Editing a nanobody against a DNA ligase BRCT domain

Target, the BRCT domain of Limosilactobacillus reuteri DNA ligase: NPDSEWNGRRVVLTGKLTEMTRGEAKSWLENHGAKVTESVSKKTDIVIAGADAGSKLTKAQNLGIDVWNEQQFSQAMKEEQ

Starting binder, a 118-residue nanobody (VHH): EVQLQESGGGLVQAGGSLRLSCAASGSISRKYLVGWYRQAPGKQREVVAVIFRRGSIYYVDSVKGRFTISRDNAKNTVYLQMNSLKPEDTAVYYCNVQRRARHGGSEWGKGTLVTVSS

Predicted starting complex, target first:
């Protein structure tokens, strides 16, 4: 959906999700135009961090990248429906 | 780019109330997200409450039922009404706005300290 707020966002998923699988989260994001990548970089727009997030979360914090928890992401998904 | 200034913090006894305000230098009505985060000493900054562009609201579980986020788009101001305050709510509270992804980035205020005494 080109009108999605996620269109053009560069997103990293990390940690364990409880409301969905990471595959489901990735598919949803890609269907809404986001680029899901495996590594955090200065170009990353947002990191979505589940439980037990590791070095990717630390890197996001060091780079000043916005970090969302899973529940915040779930609400954003509902906002897009 | 929008500058943000929080106010309304202070010292309050447990069970009390405070209302935080965040004045923005420009329009907040078209931002993807506006909200409040907090950072307690020695801890990471965490989300407290956000309003998404279409009006839906997320609250972290620990404040649900006690805090109310609102906004006044004509005044470019975001509010956080905090009731039934607990010592664990002690933190620096930050206003945040996030631009739509294709326009990059987010802006943060300088923070306002809330101290809740037991």

The site combines target loop residues, including Glu5, Trp6, Arg9, Asp66 and Trp68, with a helical stretch from Gln71 to Glu79. The binder's CDR1 and CDR3 face the loops, and CDR2 lies along the helix. Numbering is sequential along each chain, with no antibody scheme. Nothing here is measured: every structure and every effect on binding is a model's prediction. Each design is compared with the parent sequence, the best binder up to that point.

Design 1. Q98K and R99L alter CDR3, where Gln98 hydrogen-bonds to target Trp68 and Arg99 grazes target Arg9. The variant's predicted affinity increases greatly, and it becomes the parent sequence. Lys98 forms salt bridges with the target's Asp45 and Asp66 and rests against Ile46 and Trp68, despite the like charge of Arg9 nearby. The Leu99 backbone hydrogen-bonds to that arginine. Lysine probably suits this spot because its carbon chain covers nonpolar surface while its tip reaches the acids.

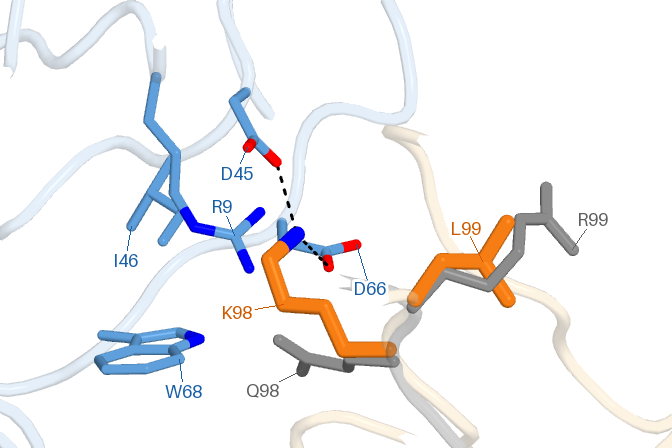
Q98K and R99L beside target Arg9, Asp45, Ile46, Asp66 and Trp68, with old side chains gray, new ones orange and target residues blue. Only one of the repeated predictions is pictured each time, with dashes for its possible hydrogen bonds; the text follows the consensus of the predictions, so the two can differ.

Design 2. The edits are Y32W, F52L and R54L. Tyr32 in CDR1 touches target Glu5 and Trp68. In CDR2, Phe52 lies against the target's Trp68, Gln75, Ala76 and Glu79, and Arg54 also holds Glu79. The modelled grip is far looser than before, and the parent sequence stays. No reliable arrangement of the complex emerges, so contacts cannot identify the cause.

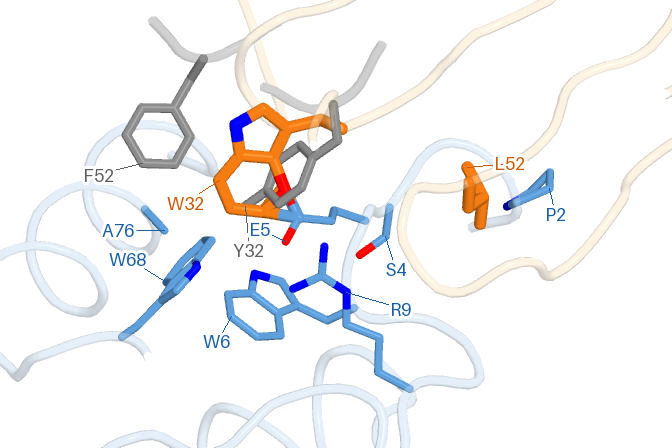
Y32W and F52L near target Glu5, Trp6, Arg9, Trp68 and Ala76.

Design 3. The binder is changed by Y32R and Y58D. Tyr32 meets target Glu5 and Trp68, while Tyr58 in CDR2 hydrogen-bonds to target Asn69 and covers Gln71, Gln72 and Gln75. What follows for predicted binding is impairment, so neither edit is kept. Arg32 pairs with target Glu5, Glu79 and Glu80, but the binder shifts and Asp58 reaches only Gln71. The new salt bridges apparently cannot repay the loss of both rings.

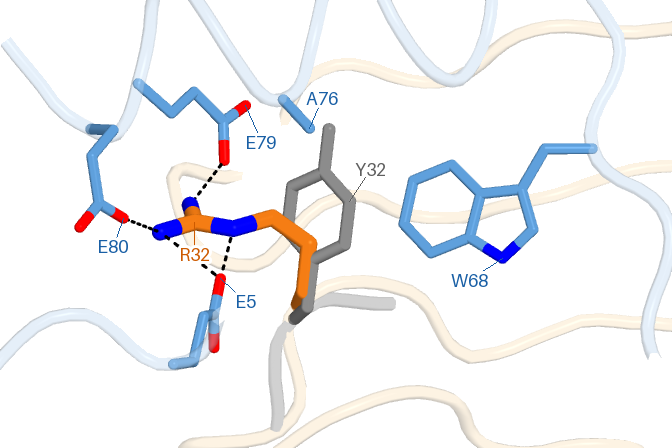
Y32R with target Glu5, Trp68, Ala76, Glu79 and Glu80, the old binder overlaid on the new pose.

Design 4. F52V and R54W replace the ring between target Trp68 and the helix, and the arginine against target Glu79. Introduce them and the prediction is a steep decline in binding; both are dropped. The model finds no convincing placement. Valine may be too short to fill the ring's space, but that is conjecture.

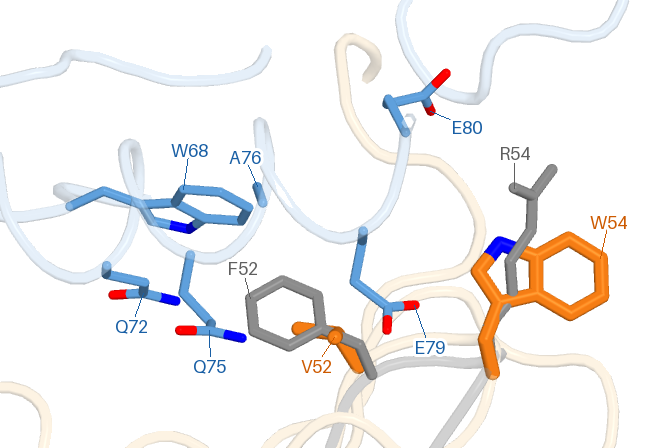
F52V and R54W overlaid on the earlier design's pose, near target Trp68, Gln75, Ala76 and Glu79.

Design 5. The edits are K31M, Y32W and Y58V. Lys31 in CDR1 has no steady partner, Tyr32 touches target Glu5 and Trp68, and Tyr58 meets target Asn69 and the three helix glutamines. The computed verdict is beneficial, and this is the new parent sequence. Trp32 extends its reach to the target's Trp6, Arg9 and Ile46, plausibly because its larger ring covers more surface. Val58 keeps the glutamines without the Asn69 bond, and Met31 remains unengaged. Binder Lys98 loses target Asp45 but also escapes Arg9. No single edit can take the credit.

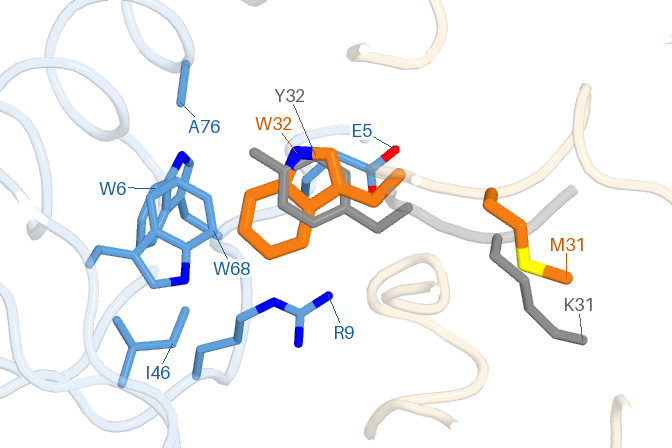
Y32W and K31M with target Glu5, Trp6, Arg9, Ile46 and Trp68.

Design 6. L33F, V58T and G104R change Leu33 in CDR1, which rests on target Trp68, Val58 on the helix glutamines, and Gly104 in CDR3, which skims target Arg9. Predicted affinity decreases sharply, and the edits are discarded. Thr58 keeps only target Gln75, and Arg104 picks up target Gly8. Phe33 still touches Trp68, but the binder's Phe52 and Lys98 no longer do, suggesting that the bigger ring crowds them out.

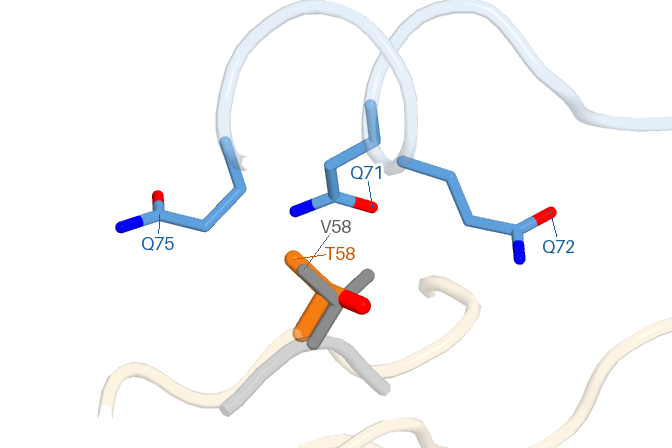
V58T against target Gln71, Gln72 and Gln75.

Design 7. The edits are F52Y, V58Y and A101S. Phe52 spans target Trp68 and the helix, Val58 covers the glutamines, and Ala101 in CDR3 touches target Glu5 and bonds to it through the backbone. The expected grip is looser than before, so the parent sequence stands. Tyr52 hydrogen-bonds to the target's Gln72 backbone but leaves Trp68, Tyr58 exchanges Gln75 for Asn69, and Ser101 makes only glancing contact. The added hydrogen bonds seem worth less than the packing surrendered.

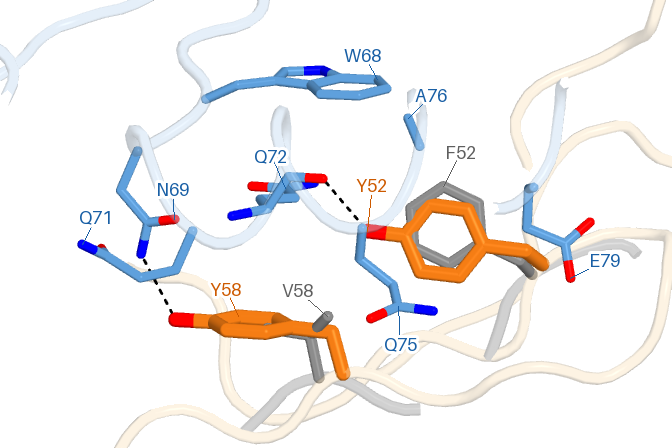
F52Y and V58Y with target Trp68, Asn69, Gln71, Gln72, Gln75 and Glu79.

Design 8. The binder is changed by W32L, R54L and A101G. Trp32 fills the patch around target Trp6 and Trp68, Arg54 holds target Glu79, and Ala101 touches target Glu5. Severe impairment follows in the model, and nothing is carried forward. Leu32 reaches only Glu5 and Trp68, Leu54 loses the backbone bond to Glu79, and Gly101 bonds through its backbone to Glu5 and target Arg9. Binder Phe52 also leaves Trp68. Thinner packing is a likely cause.

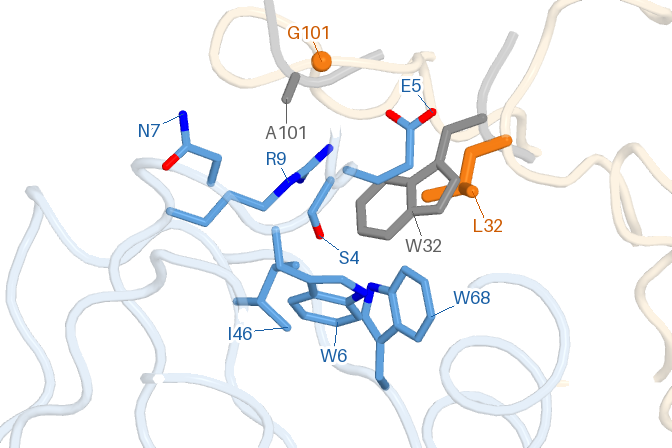
W32L and A101G near target Glu5, Trp6, Arg9, Ile46 and Trp68.

Design 9. W32R, K98R and R100K replace the tryptophan over the target's loops, the lysine paired with target Asp66, and the CDR3 arginine paired with target Glu5. Introduce these and predicted binding falls heavily, leaving the parent sequence in place. The complex cannot be modelled with confidence. Three cations so near target Arg9 may be unfavorable, but no contacts confirm this.

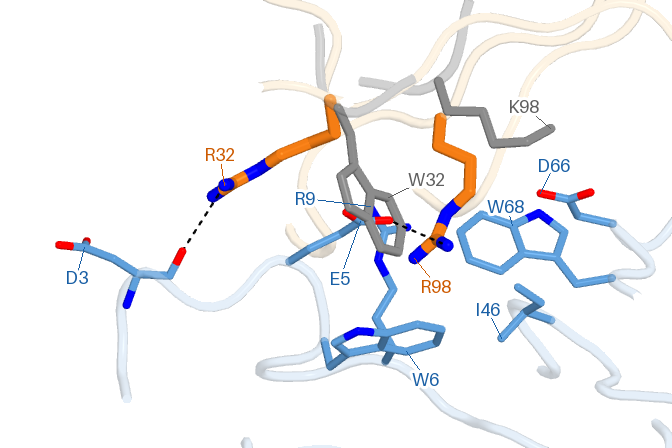
W32R and K98R near target Glu5, Trp6, Arg9, Asp66 and Trp68.

Design 10. W32L, R54L and V58F alter the side chains on the target's loop patch, Glu79 and helix glutamines, respectively. The predicted verdict is strongly detrimental, and the design is set aside. Leu32 touches only target Glu5, Leu54 retains just its backbone bond to Glu79, and Phe58 misses target Gln75. All three cover less of the target, which probably adds up.

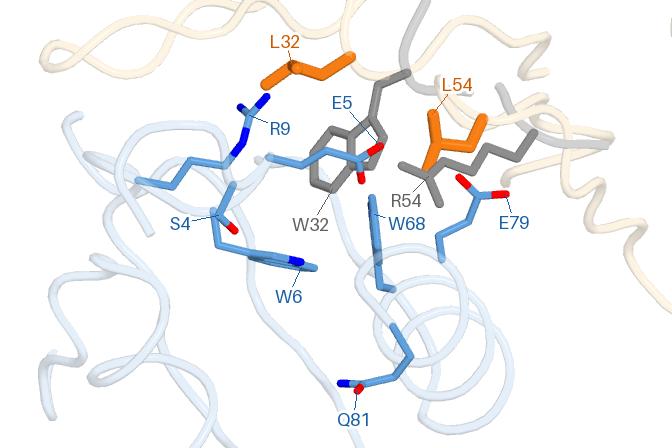
W32L and R54L with target Glu5, Trp6, Arg9, Trp68 and Glu79.

Design 11. The edits are F52P and S56A in CDR2. Phe52 links target Trp68 to the helix, and Ser56 hydrogen-bonds to target Gln75 and Glu79. Computed affinity decreases greatly; neither edit is retained. No dependable pose is available to explain it, though proline removes the ring and may distort the backbone, and alanine has no hydroxyl to offer.

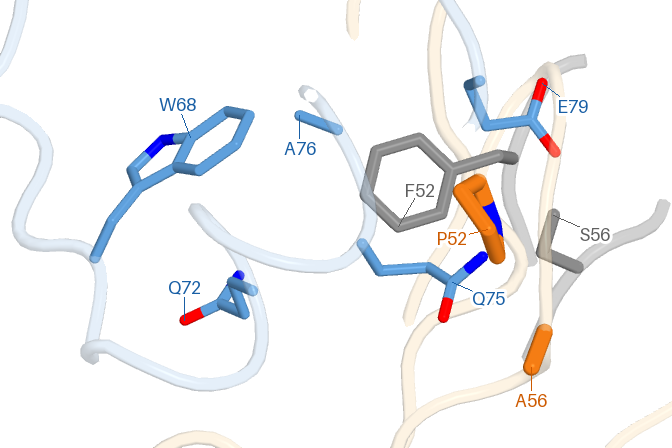
F52P and S56A overlaid on the earlier design's pose, beside target Trp68, Gln75, Ala76 and Glu79.

Design 12. L99R and A101G change two CDR3 residues whose backbones bond to target Arg9 and Glu5, respectively. The modelled grip is essentially no tighter or looser than before, and the parent sequence is unchanged. Both bonds survive, and Gly101 adds one to Arg9, so these positions seem to work through the main chain. Since restoring Arg99 is tolerated here, Q98K is the likelier source of the gain in design 1.

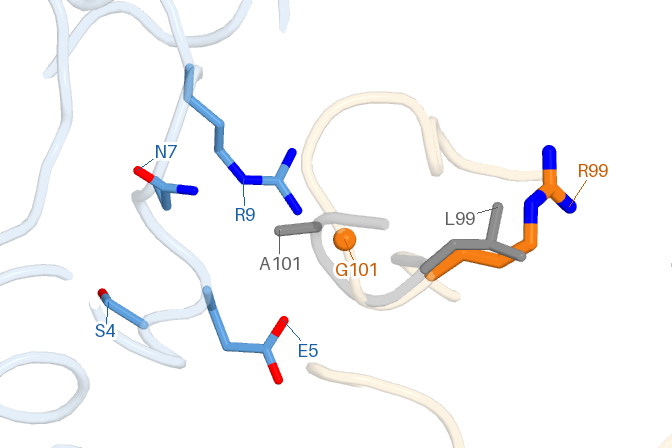
L99R and A101G beside target Ser4, Glu5, Asn7 and Arg9.

Design 13. The binder is changed by L33W and G104L, where Leu33 touches target Trp68 and Gly104 brushes target Arg9. The predicted consequence is a large impairment, and both edits are dropped. Leu104 finds no lasting partner. Trp33 contacts Trp68 while the binder's Phe52 and Lys98 lose it, just as in design 6, which strengthens the case for crowding.

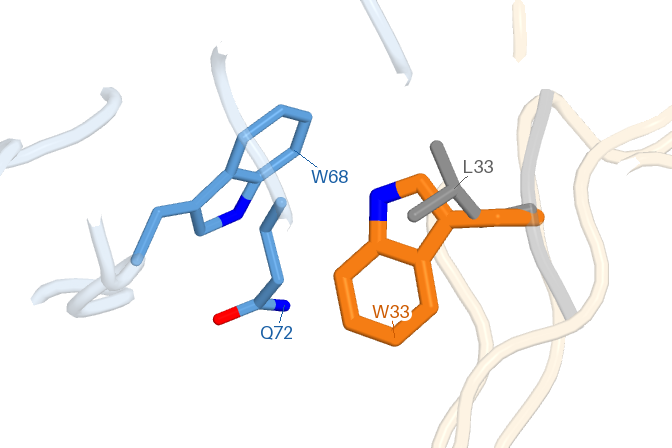
L33W with target Trp68 and Gln72.

Design 14. W32P and V58Y replace the residues covering the target's loop patch and helix glutamines. Introduce them and the model gives a major decline in binding, so the parent sequence remains. Pro32 makes no stable contact, the binder shifts, and its Ser56 lets go of target Gln75. Tyr58 keeps all three glutamines and bonds to target Asn69, making the proline the more likely cause.

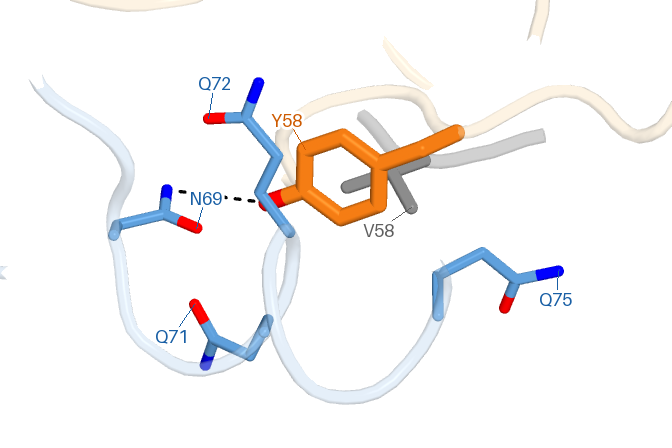
V58Y with target Asn69, Gln71, Gln72 and Gln75.

Design 15. S56T and V58I each add one carbon. Ser56 bonds to target Gln75 and Glu79, and Val58 sits on the glutamines. The computed verdict is detrimental, and neither is kept. Thr56 loses the Gln75 hydrogen bond and the backbone bond to Glu79, Ile58 misses target Gln72, and binder Phe52 parts from target Trp68. The fit along the helix appears sensitive to small changes of shape.

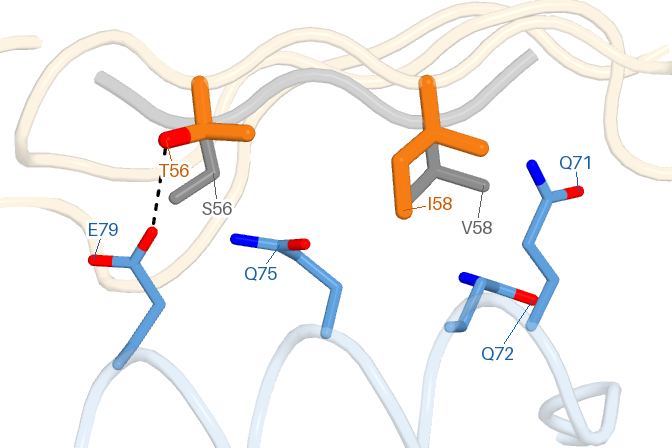
S56T and V58I against target Gln71, Gln72, Gln75 and Glu79.

Design 16. W32F and L33I alter the two CDR1 residues on target Trp68, with Trp32 also reaching Glu5, Trp6, Arg9 and Ile46. Predicted affinity drops steeply, and the design is not adopted. Phe32 keeps all of these except Ile46, and Ile33 still touches Trp68, although binder Phe52 loses it. These modest changes do not fully explain so large a fall.

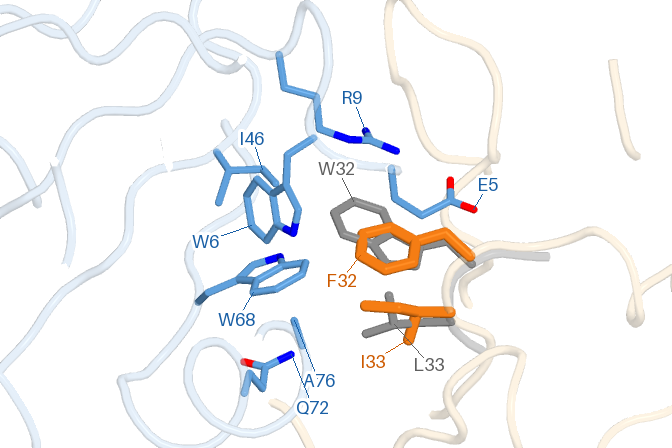
W32F and L33I among target Glu5, Trp6, Arg9, Ile46 and Trp68.

Design 17. W32Y and K98Q restore two starting residues, replacing the tryptophan on the loop patch and the lysine on target Asp66 and Trp68. The expected grip is looser than before, so the parent sequence holds. Tyr32 hydrogen-bonds to target Trp6 but no longer covers Arg9 or Ile46, and Gln98 only skirts the surface. Losing ring area and a salt bridge together probably accounts for the result.

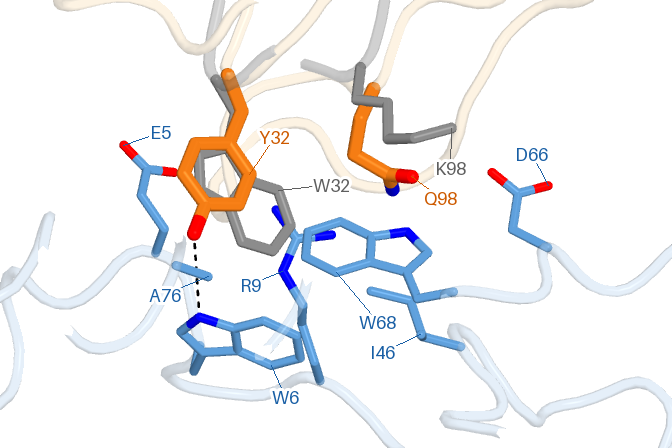
W32Y and K98Q with target Glu5, Trp6, Arg9, Ile46, Asp66 and Trp68.

Design 18. The binder is changed by R53K and R54L in CDR2. Arg53 is in marginal contact with target Glu5 and Glu79, while Arg54 lies against Glu79 and bonds to it through the backbone. Predicted binding is badly impaired, and both edits are discarded. Lys53 gains a salt bridge to Glu5 and Leu54 keeps both Glu79 contacts, so the contacts offer no explanation. Losing positive charge near the acidic helix end may matter.

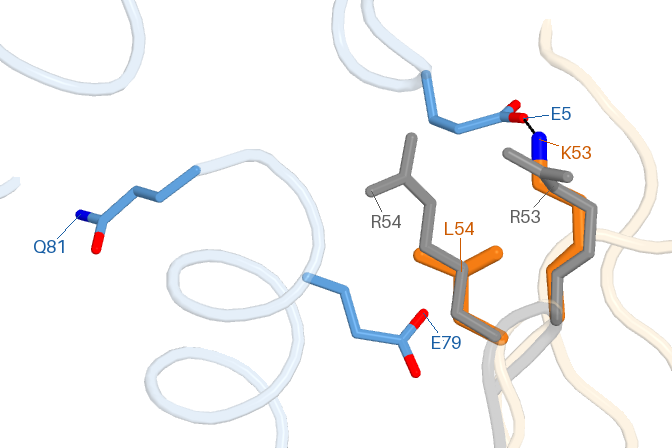
R53K and R54L near target Glu5, Glu79 and Gln81.

The best overall is design 5, carrying K31M, Y32W, Y58V, Q98K and R99L. Its interface is modelled with confidence, and it is predicted to bind far better than the starting nanobody.

Final sequence: EVQLQESGGGLVQAGGSLRLSCAASGSISRMWLVGWYRQAPGKQREVVAVIFRRGSIVYVDSVKGRFTISRDNAKNTVYLQMNSLKPEDTAVYYCNVKLRARHGGSEWGKGTLVTVSS

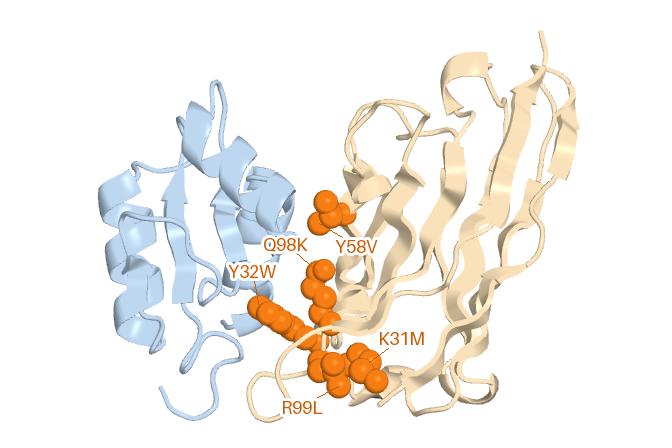
The final complex, with the target pale blue, the binder pale orange and side chains that differ from the start as orange spheres.

The predictions favor a binder that surrounds target Trp68 with Trp32, Leu33, Phe52 and Lys98, although no edit is tested alone. Binder position 32 appears to need a broad ring that also reaches target Trp6, Arg9 and Ile46. Position 33 suits leucine, and position 52 a phenylalanine spanning Trp68 and the helix. At 98, lysine offers both packing and a salt bridge to target Asp66.

Along the helix, the favored binder residues are Arg54 beside target Glu79, a small hydrogen-bonding Ser56, and a compact Val58 over the glutamines. Binder Arg100 supplies a positive partner for target Glu5, while 99 and 101 seem to contribute mainly backbone bonds. The predictions argue against shrinking 32 or 52, placing rings at 33, removing the charge at 54, and trading packing around target Trp68 for extra polar contacts.